A nanobody against bacterial topoisomerase II

The target was bacterial topoisomerase II, possibly a single domain of it: MNGGEIFFRLRISAEEYLRYYRGTATFVQVRAEDGRRIRLPASSLRRFVMRGGIEGRFRLRFDGHQKIISLEKVNS

The starting nanobody, numbered sequentially along its chain, was: DVQLVESGGGLVQPGGSLRLSCAASGDISRIPLMGWYRQAPGKQRELVATITSEGRTYYADSVKGRFTISRDNAKNTVYLQMNSLRPEDTAVYYCNAVPYASIRNDGDYWGQGTLVTVSS

A model of the two together, with the target as the first chain:
Amino acid sequence: MNGGEIFFRLRISAEEYLRYYRGTATFVQVRAEDGRRIRLPASSLRRFVMRGGIEGRFRLRFDGHQKIISLEKVNS
Amino acid sequence: DVQLVESGGGLVQPGGSLRLSCAASGDISRIPLMGWYRQAPGKQRELVATITSEGRTYYADSVKGRFTISRDNAKNTVYLQMNSLRPEDTAVYYCNAVPYASIRNDGDYWGQGTLVTVSS
């Protein structure tokens, strides 16, 4: 299976993030810009939490076994 | 919540054109990704095209060069211009809005669909 990269956008309020989950057991499903639905551990987003929550465009890179290589916030 | 209503479907000859419209009940300028999907009888729903709030577009290979997605934020409407239609484009076409993800509710919003029939 080939690896790849996909782009998606998020806006999750700080209240929403903090109220409902704090660990790896919770997943966020997002729809990428190429139409694919992907599932991310909520914990993978923790480092992107700012005072207002999480907002931006993200690049997810994964290997041929669908393992996450990296998740980075990108400039528009 | 966003409500989406598609229109513009109908019966068309191969090689013809149709323009689909998706009217939204909310301010689409705040919706980062909108799109069109289609589902033929007995098949899975498949991507047709997407457009970001900045105007970046993505097209399925099967429609690239023939279909154009656009958005008009002032009218809260997304369009799909379909040219050079083929019988295999026959499907129910659904408008999709992808708000920013919510941890408790990560679902998209979908319209009820508009039928496009390309008859030959």
């Amino acid at each position: 299976m080939n690896g790849g990269e996909i782009f998606f956008r998020l806006r999750i309020s700080a209240e929403e993030y903090l109220r409902y989950y704090r660990g790896t057991a919770t997943f966020v499903q997002v729809r990428a810009e190429d139409g694919r639905r992907i599932r991310l551990p909520a914990s993978s987003l923790r480092r992107f939490v700012m005072r207002g929550g999480i907002e931006g465009r993200f690049r997810l890179r994964f290997d041929g076994h669908q393992k996450i290589i990296s998740l980075e916030k990108v400039n528009s | 919540d966003v409500q989406l209503v598609e229109s513009g479907g109908g019966l068309v000859q191969p090689g013809g054109s149709l323009r689909l419209s998706c009217a939204a009940s909310g301010d689409i300028s705040r919706i980062p990704l909108m799109g069109w999907y289609r589902q033929a009888p007995g098949k899975q729903r498949e991507l047709v095209a997407t457009i970001t709030s900045e105007g970046r577009t993505y097209y399925a290979d099967s429609v690239k060069g023939r279909f154009t997605i656009s958005r008009d934020n002032a009218k809260n409407t997304v369009y799909l211009q379909m040219n050079s239609l083929r019988p295999e484009d026959t499907a129910v076409y659904y408008c999709n809005a992808v708000p920013y993800a919510s941890i408790r509710n990560d679902g998209d919003y979908w319209g009820q669909g508009t039928l496009v029939t390309v008859s030959s």

All structures and binding effects were predicted from computer models of the interface, not measured.

Variant 1 changed serine 102 to threonine in CDR3, where the serine only grazed Glu16 on a target helix. With threonine in place, predicted binding rose. Thr102 packed against Glu16, while the binder's Arg104 lost its packing on target Tyr20. The added methyl group probably gave a fuller contact without sacrificing the hydroxyl. The change was kept.

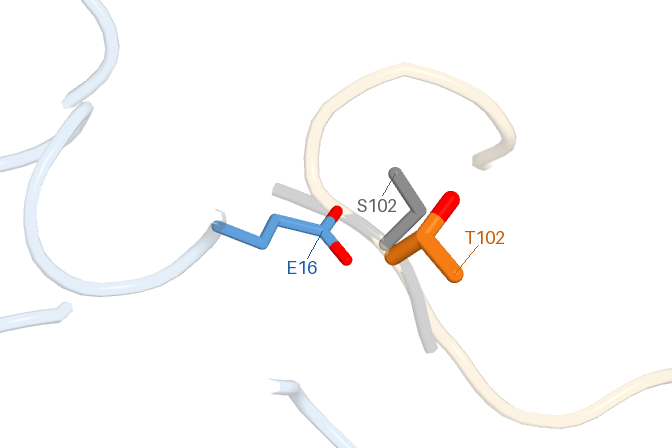
Serine 102 to threonine beside target Glu16, with the old side chain in gray, the new one in orange and the target in blue. Here and below, any dashes link polar atoms that lie close in one sampled model; a bond that most other predictions lack is treated as absent in the text.

Variant 2 changed aspartate 106 to glutamate and aspartate 108 to alanine, both in CDR3. Asp106 had no stable contact, whereas Asp108 formed salt bridges with target Arg31 and Arg37. The predicted effect was a decrease in binding, and both changes were dropped. Glu106 took over the salt bridges, Ala108 hardly reached Arg31, and the binder's Leu47 and Ala101 gained some packing. The relocated acid may have been a poor substitute, though the two effects could not be separated.

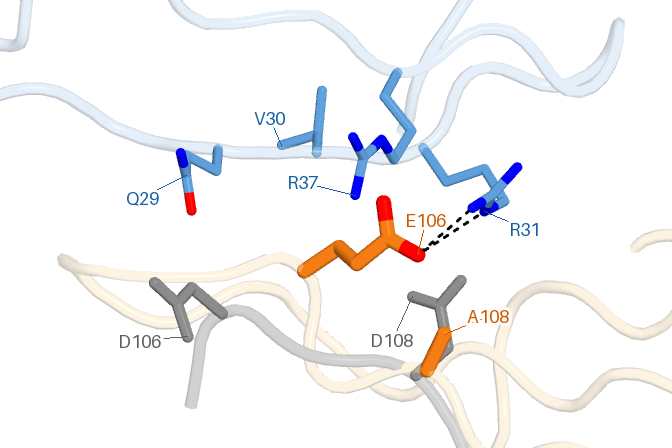
Aspartate 106 to glutamate and aspartate 108 to alanine, with target Arg31 and Arg37.

Variant 3 changed tyrosine 58 to arginine in CDR2, where the ring lay against Asp34 in a target loop. Binding was predicted to suffer badly, and the tyrosine stayed. No reliable pose emerged. Arginine beside an aspartate looks attractive on paper, but the broad aromatic surface may have mattered more than a complementary charge.

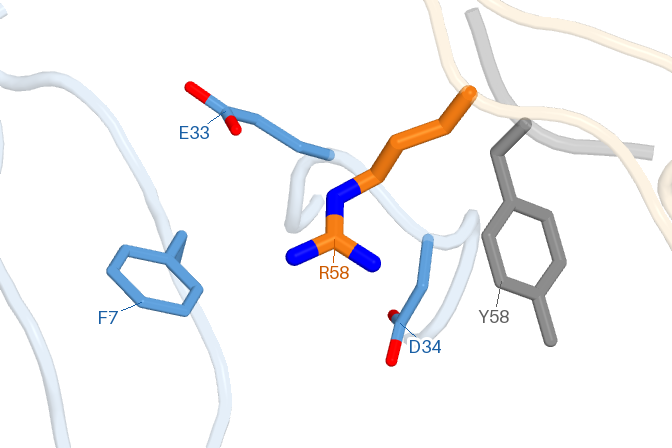
Tyrosine 58 to arginine, with target Phe7, Glu33 and Asp34.

Variant 4 changed valine 98 to glutamate in CDR3. The valine packed on Arg31, in a target strand. With glutamate there, predicted binding fell sharply, and the change was discarded. The complex could not be modelled with confidence. The valine may have been using the hydrocarbon part of the arginine, a contact poorly served by a longer, charged side chain.

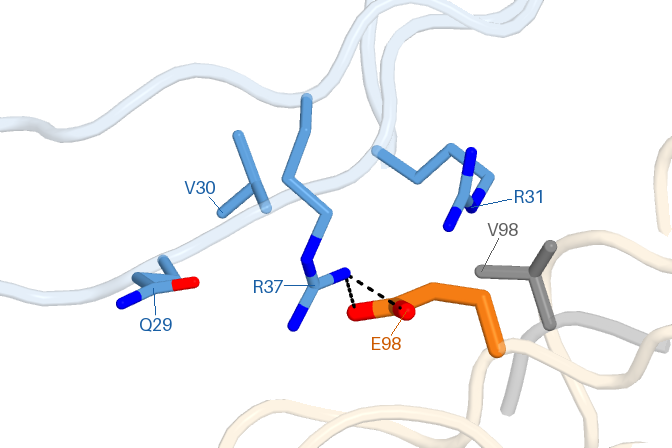
Valine 98 to glutamate, with target Gln29, Val30, Arg31 and Arg37.

Variant 5 changed alanine 101 to valine in CDR3. The alanine lightly brushed target Leu10, Arg11, Ile12, Val28 and Gln29. The computed effect on binding was an increase. Val101 packed on target Leu10 and Val30, probably filling hydrophobic space that a lone methyl group had left open. This became the best design so far, carrying Val101 and Thr102.

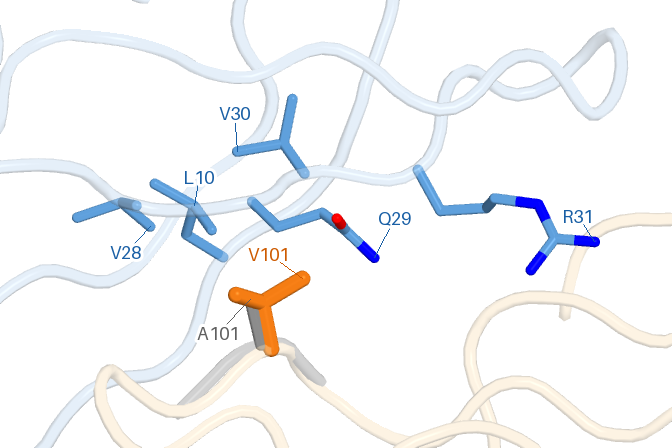
Alanine 101 to valine, with target Leu10, Val28 and Val30.

Variant 6 changed valine 98 to threonine, again at the CDR3 contact with target Arg31. Predicted binding suffered, and valine was retained. Thr98 still packed on Arg31, and the binder's Leu33 joined it, but the binder's Asn96 lost its hydrogen bond to that arginine. Threonine has nearly the shape of valine, so the result suggested a preference for a nonpolar surface here.

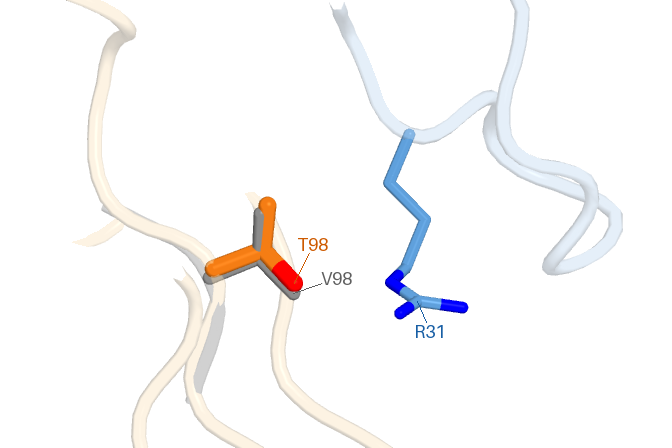
Valine 98 to threonine, against target Arg31.

Variant 7 changed isoleucine 103 to glycine in CDR3, removing a side chain that packed on Tyr20 in the target's helical region. With glycine in place, predicted binding stayed about level. Gly103 made a backbone-to-backbone hydrogen bond with target Gln29, which may have offset the lost packing. The change was not adopted at this point.

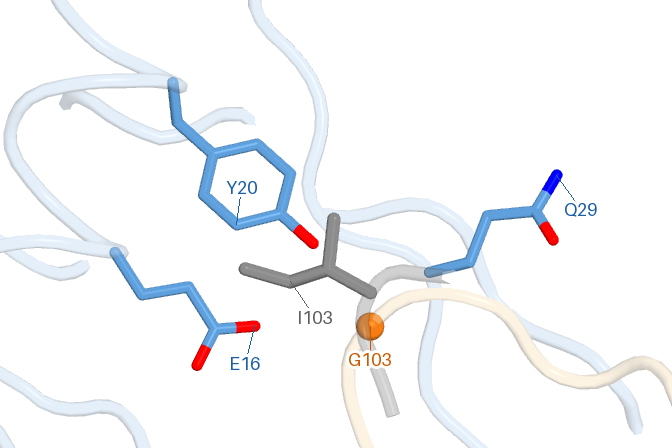
Isoleucine 103 to glycine, with the old binder laid onto the new pose and target Glu16, Tyr20 and Gln29 drawn.

Variant 8 changed isoleucine 103 to threonine, at the same contact with target Tyr20. The prediction showed essentially no change in binding, and isoleucine remained. Thr103 packed on the neighbouring target residue, Tyr21. Together with the glycine result, this suggested that the position could trade one contact for another and did not need a large hydrophobic side chain.

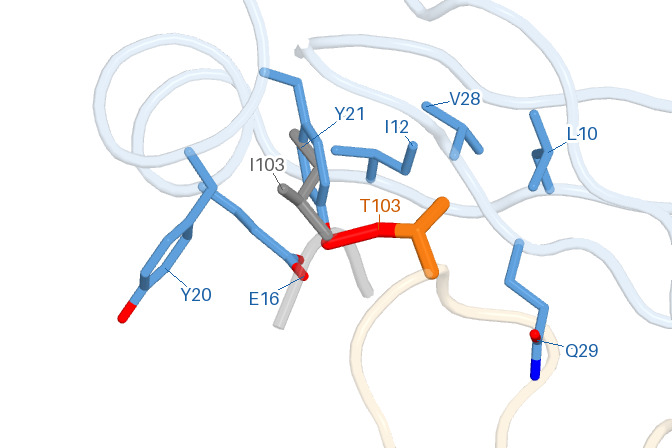
Isoleucine 103 to threonine, with target Glu16, Tyr20 and Tyr21.

Variant 9 changed tyrosine 58 to asparagine, replacing the CDR2 ring that rested on target Asp34. Binding was predicted to weaken greatly, so the change was set aside. Asn58 still touched Asp34 and added a hydrogen bond to the backbone of target Glu33. As with arginine, a polar group apparently could not stand in for the aromatic ring.

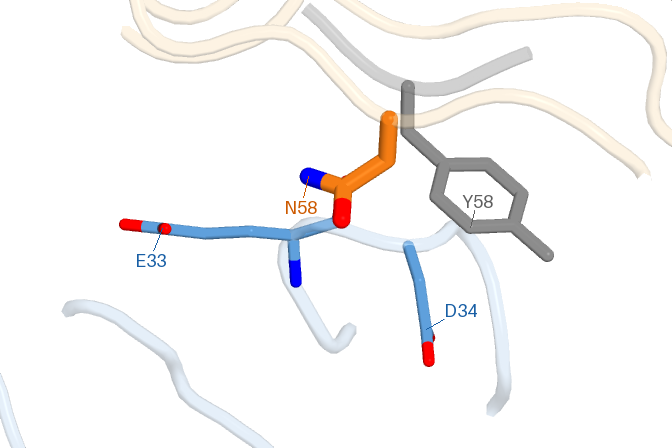
Tyrosine 58 to asparagine, with target Glu33 and Asp34.

Variant 10 changed aspartate 108 to valine, removing the CDR3 acid paired with target Arg31 and Arg37. With valine there, predicted binding dropped steeply, and the aspartate stayed. Val108 made only glancing contact with Arg31. The binder's Asn96 lost its hydrogen bond to Arg31, while its framework Tyr37 gained one to the backbone of target Gly35. The missing salt bridges were the likely cause, consistent with the alanine in variant 2.

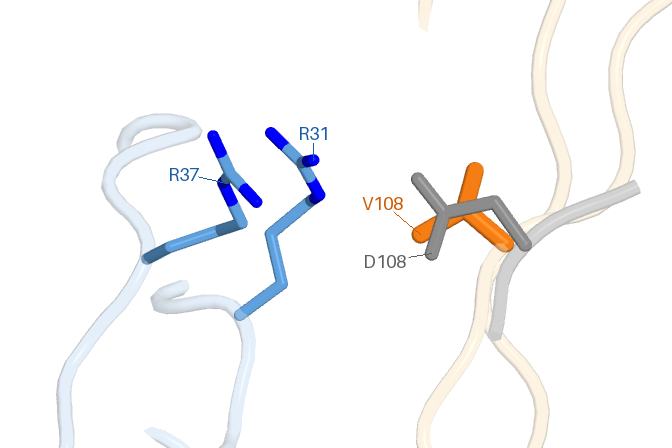
Aspartate 108 to valine, with target Arg31 and Arg37.

Variant 11 changed tyrosine 100 to leucine and isoleucine 103 to glycine in CDR3. Tyr100 packed on target Leu10 and Arg11, and Ile103 on target Tyr20. The computed result was a large decrease in binding, and neither change was taken forward. There was no trustworthy pose to inspect. Since Gly103 alone had been neutral, suspicion fell on the loss of Tyr100, whose flat ring probably suited the target strand better than a branched leucine.

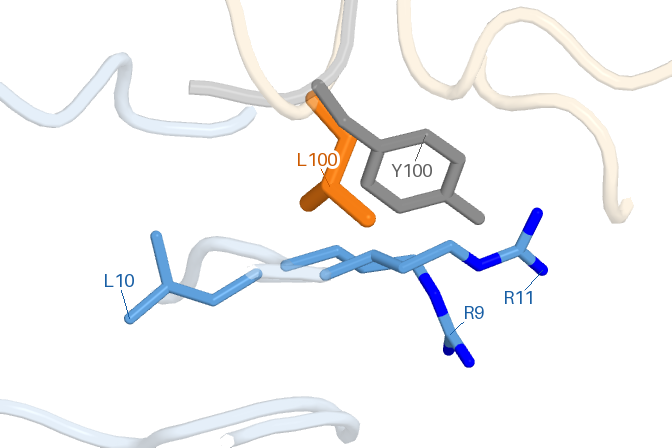
Tyrosine 100 to leucine, with the variant laid onto the earlier design's pose and target Arg9, Leu10 and Arg11 drawn.

Variant 12 changed arginine 30 to aspartate in CDR1 and arginine 56 to threonine in CDR2. Arg30 sat near the like charge of target Arg11. Arg56 was close to target Arg9 and Arg57, but it also packed on Arg57, formed a salt bridge with target Glu33 and hydrogen-bonded to the backbone of target Ser76. Predicted binding suffered heavily, and both arginines were retained. Asp30 formed a salt bridge with Arg11 and the binder's Thr102 regained packing on target Glu16, but Thr56 held no lasting contact. Losing the Arg56 contacts plausibly outweighed the relief of repulsion, although neither change was tested alone.

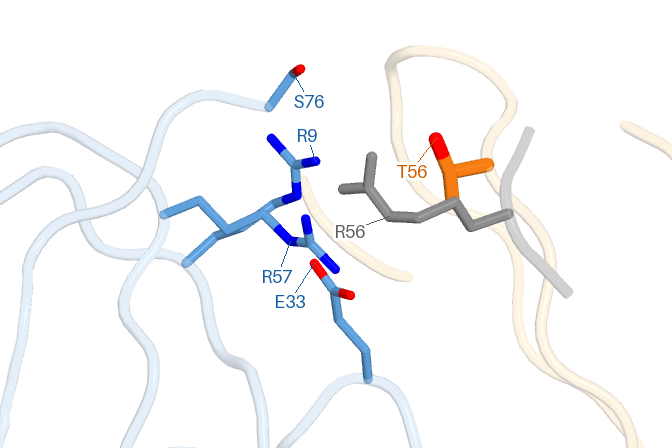
Arginine 56 to threonine, with target Arg9, Glu33, Arg57 and Ser76.

Variant 13 changed arginine 56 to tyrosine, replacing the CDR2 side chain that reached target Glu33, Arg57 and Ser76. With tyrosine in place, predicted binding fell a long way, and the change was dropped. The model gave no dependable pose. Neither tyrosine nor threonine can form a salt bridge with Glu33, so that pairing may have been worth the cost of the nearby positive charges.

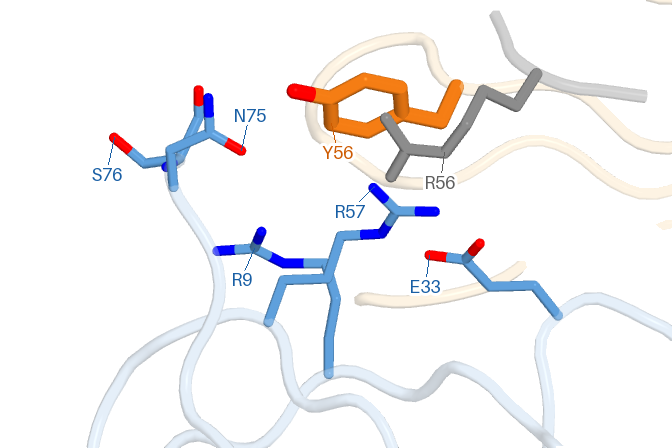
Arginine 56 to tyrosine, with target Arg9, Glu33, Arg57 and Ser76.

Variant 14 changed proline 32 to tyrosine in CDR1 and isoleucine 103 to glycine in CDR3. Pro32 scarcely touched target Arg9, and Ile103 packed on target Tyr20. The predicted effect was an increase in binding, and both changes entered the best design so far. Tyr32 packed on target Arg9, Arg31 and Glu33 and hydrogen-bonded to the backbone of the latter two. The Gly103 backbone bonded to target Glu16 and Tyr21. Elsewhere in the binder, Val101 gained packing on target Ile12, and Asn96 lost its bond to Arg31. Glycine alone had been neutral, which pointed to the tyrosine filling an underused site, but the glycine made different contacts here and the two may have cooperated.

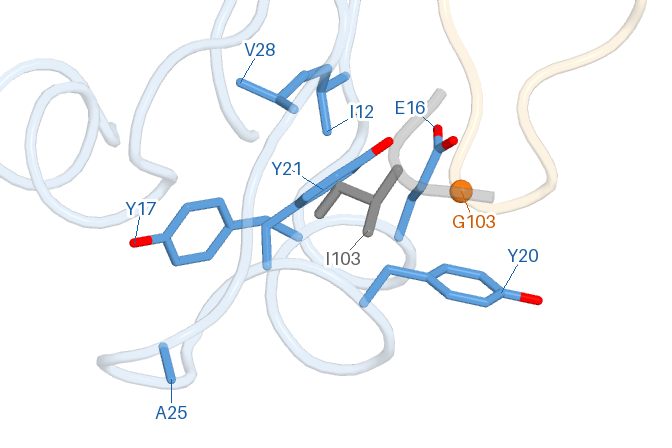
Isoleucine 103 to glycine, with target Glu16, Tyr20 and Tyr21.

Variant 15 changed tyrosine 58 to tryptophan in CDR2 and valine 101 to isoleucine in CDR3. Tyr58 lay on target Asp34, and Val101 now packed on target Ile12 and Val28. Predicted binding was essentially unaffected, and neither change was kept. Trp58 preserved the Asp34 contact, while Ile101 packed on target Leu10 instead. Both positions seemed to accept a larger residue of the same class, though opposing effects could have cancelled.

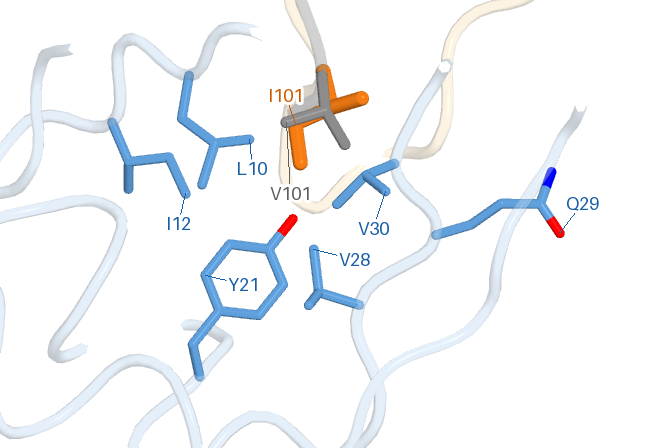
Valine 101 to isoleucine, with target Leu10, Ile12 and Val28.

Variant 16 changed valine 98 to tyrosine, at the CDR3 position packed against target Arg31. With tyrosine there, predicted binding fell markedly, and valine stayed. Tyr98 packed on target Val30 and Arg31 and hydrogen-bonded to the backbone of target Gln29 and Arg31. The binder's Tyr32, Leu33 and Val101 also gained contacts, but Tyr32 lost both its packing and its hydrogen bond with Arg31. The bulky ring may have displaced a better interaction. Taken with glutamate and threonine, this suggested that position 98 needed to be both compact and nonpolar.

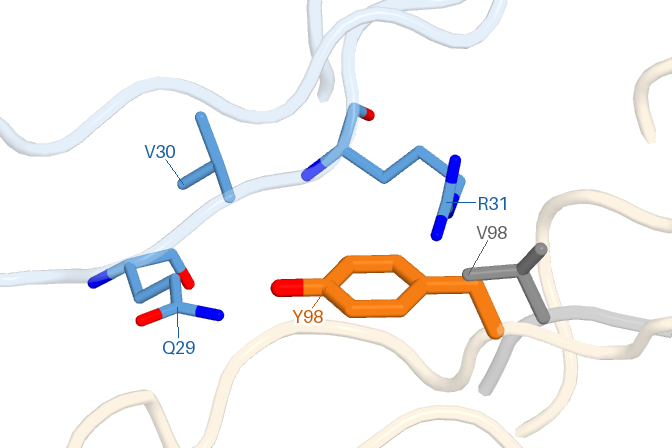
Valine 98 to tyrosine, with target Gln29, Val30 and Arg31.

Variant 17 changed leucine 33 to asparagine in CDR1, where the leucine packed on target Glu33. The computed effect was a large loss of binding, and the leucine was kept. Asn33 hydrogen-bonded to the backbone of that glutamate and the binder's Val101 gained packing on target Leu10, but the binder's Tyr32 no longer packed on target Arg31. The new hydrogen bond probably did not repay the lost nonpolar contact.

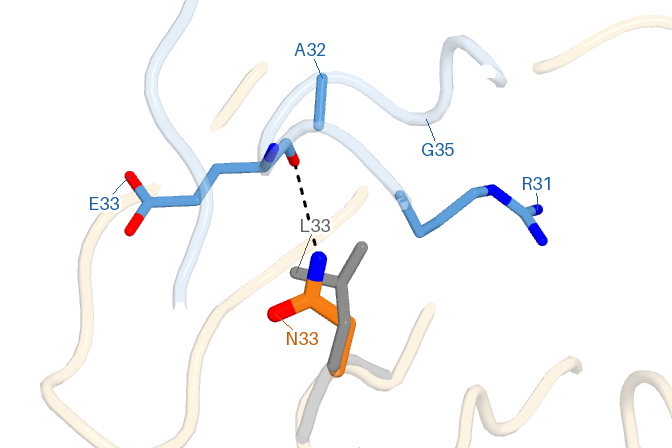
Leucine 33 to asparagine, with target Arg31, Ala32, Glu33 and Gly35.

Variant 18 changed threonine 52 to arginine in CDR2. The threonine also packed on target Glu33. Binding was predicted to suffer severely, and the change was not adopted. With no credible pose, contacts could not explain the result. A long, positive side chain may have been hard to fit so near the binder's Arg56 and the target's Arg9.

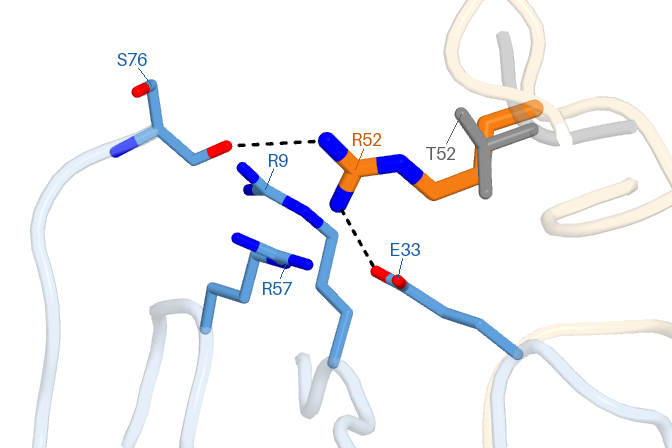
Threonine 52 to arginine, with target Arg9, Glu33, Arg57 and Ser76.

The best design overall was variant 14, which differed from the start by proline 32 to tyrosine, alanine 101 to valine, serine 102 to threonine and isoleucine 103 to glycine. It was predicted to bind far better than the starting nanobody, with moderate confidence in the modelled interface.

Its sequence was: DVQLVESGGGLVQPGGSLRLSCAASGDISRIYLMGWYRQAPGKQRELVATITSEGRTYYADSVKGRFTISRDNAKNTVYLQMNSLRPEDTAVYYCNAVPYVTGRNDGDYWGQGTLVTVSS

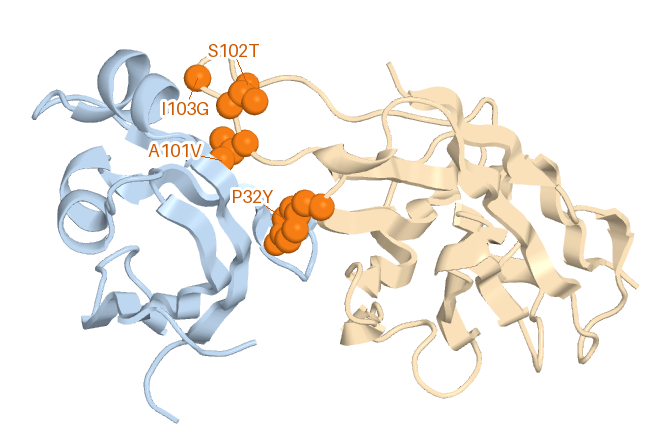
The whole final complex, with the target in pale blue, the binder in pale orange and the side chains that differ from the start as orange spheres.

The predictions favored a binder that gripped target Arg31 and the loop at Glu33 and Asp34. Around Arg31, that meant a compact, nonpolar Val98, an acidic Asp108 that also paired with target Arg37, and Tyr32 reaching across to target Arg9 and Glu33. Against the loop, it meant a hydrophobic Leu33, a small Thr52, Arg56 for the salt bridge, and an aromatic ring at binder position 58. Along the target strands carrying Leu10, Arg11, Ile12 and Val28, the models favored Tyr100 and a branched hydrophobic residue at 101. Beside the target's helical region they preferred threonine to serine at 102, while 103 was permissive and could work through its backbone alone.

The predictions argued against removing the charge at binder position 56 or 108, putting a polar or bulky residue at 98, giving up the ring at 58 or 100, or placing asparagine at 33 or arginine at 52. A new hydrogen bond or a seemingly complementary charge did not rescue a variant that gave up these contacts. The predicted gains came with fuller side chains at positions that had only just reached the target.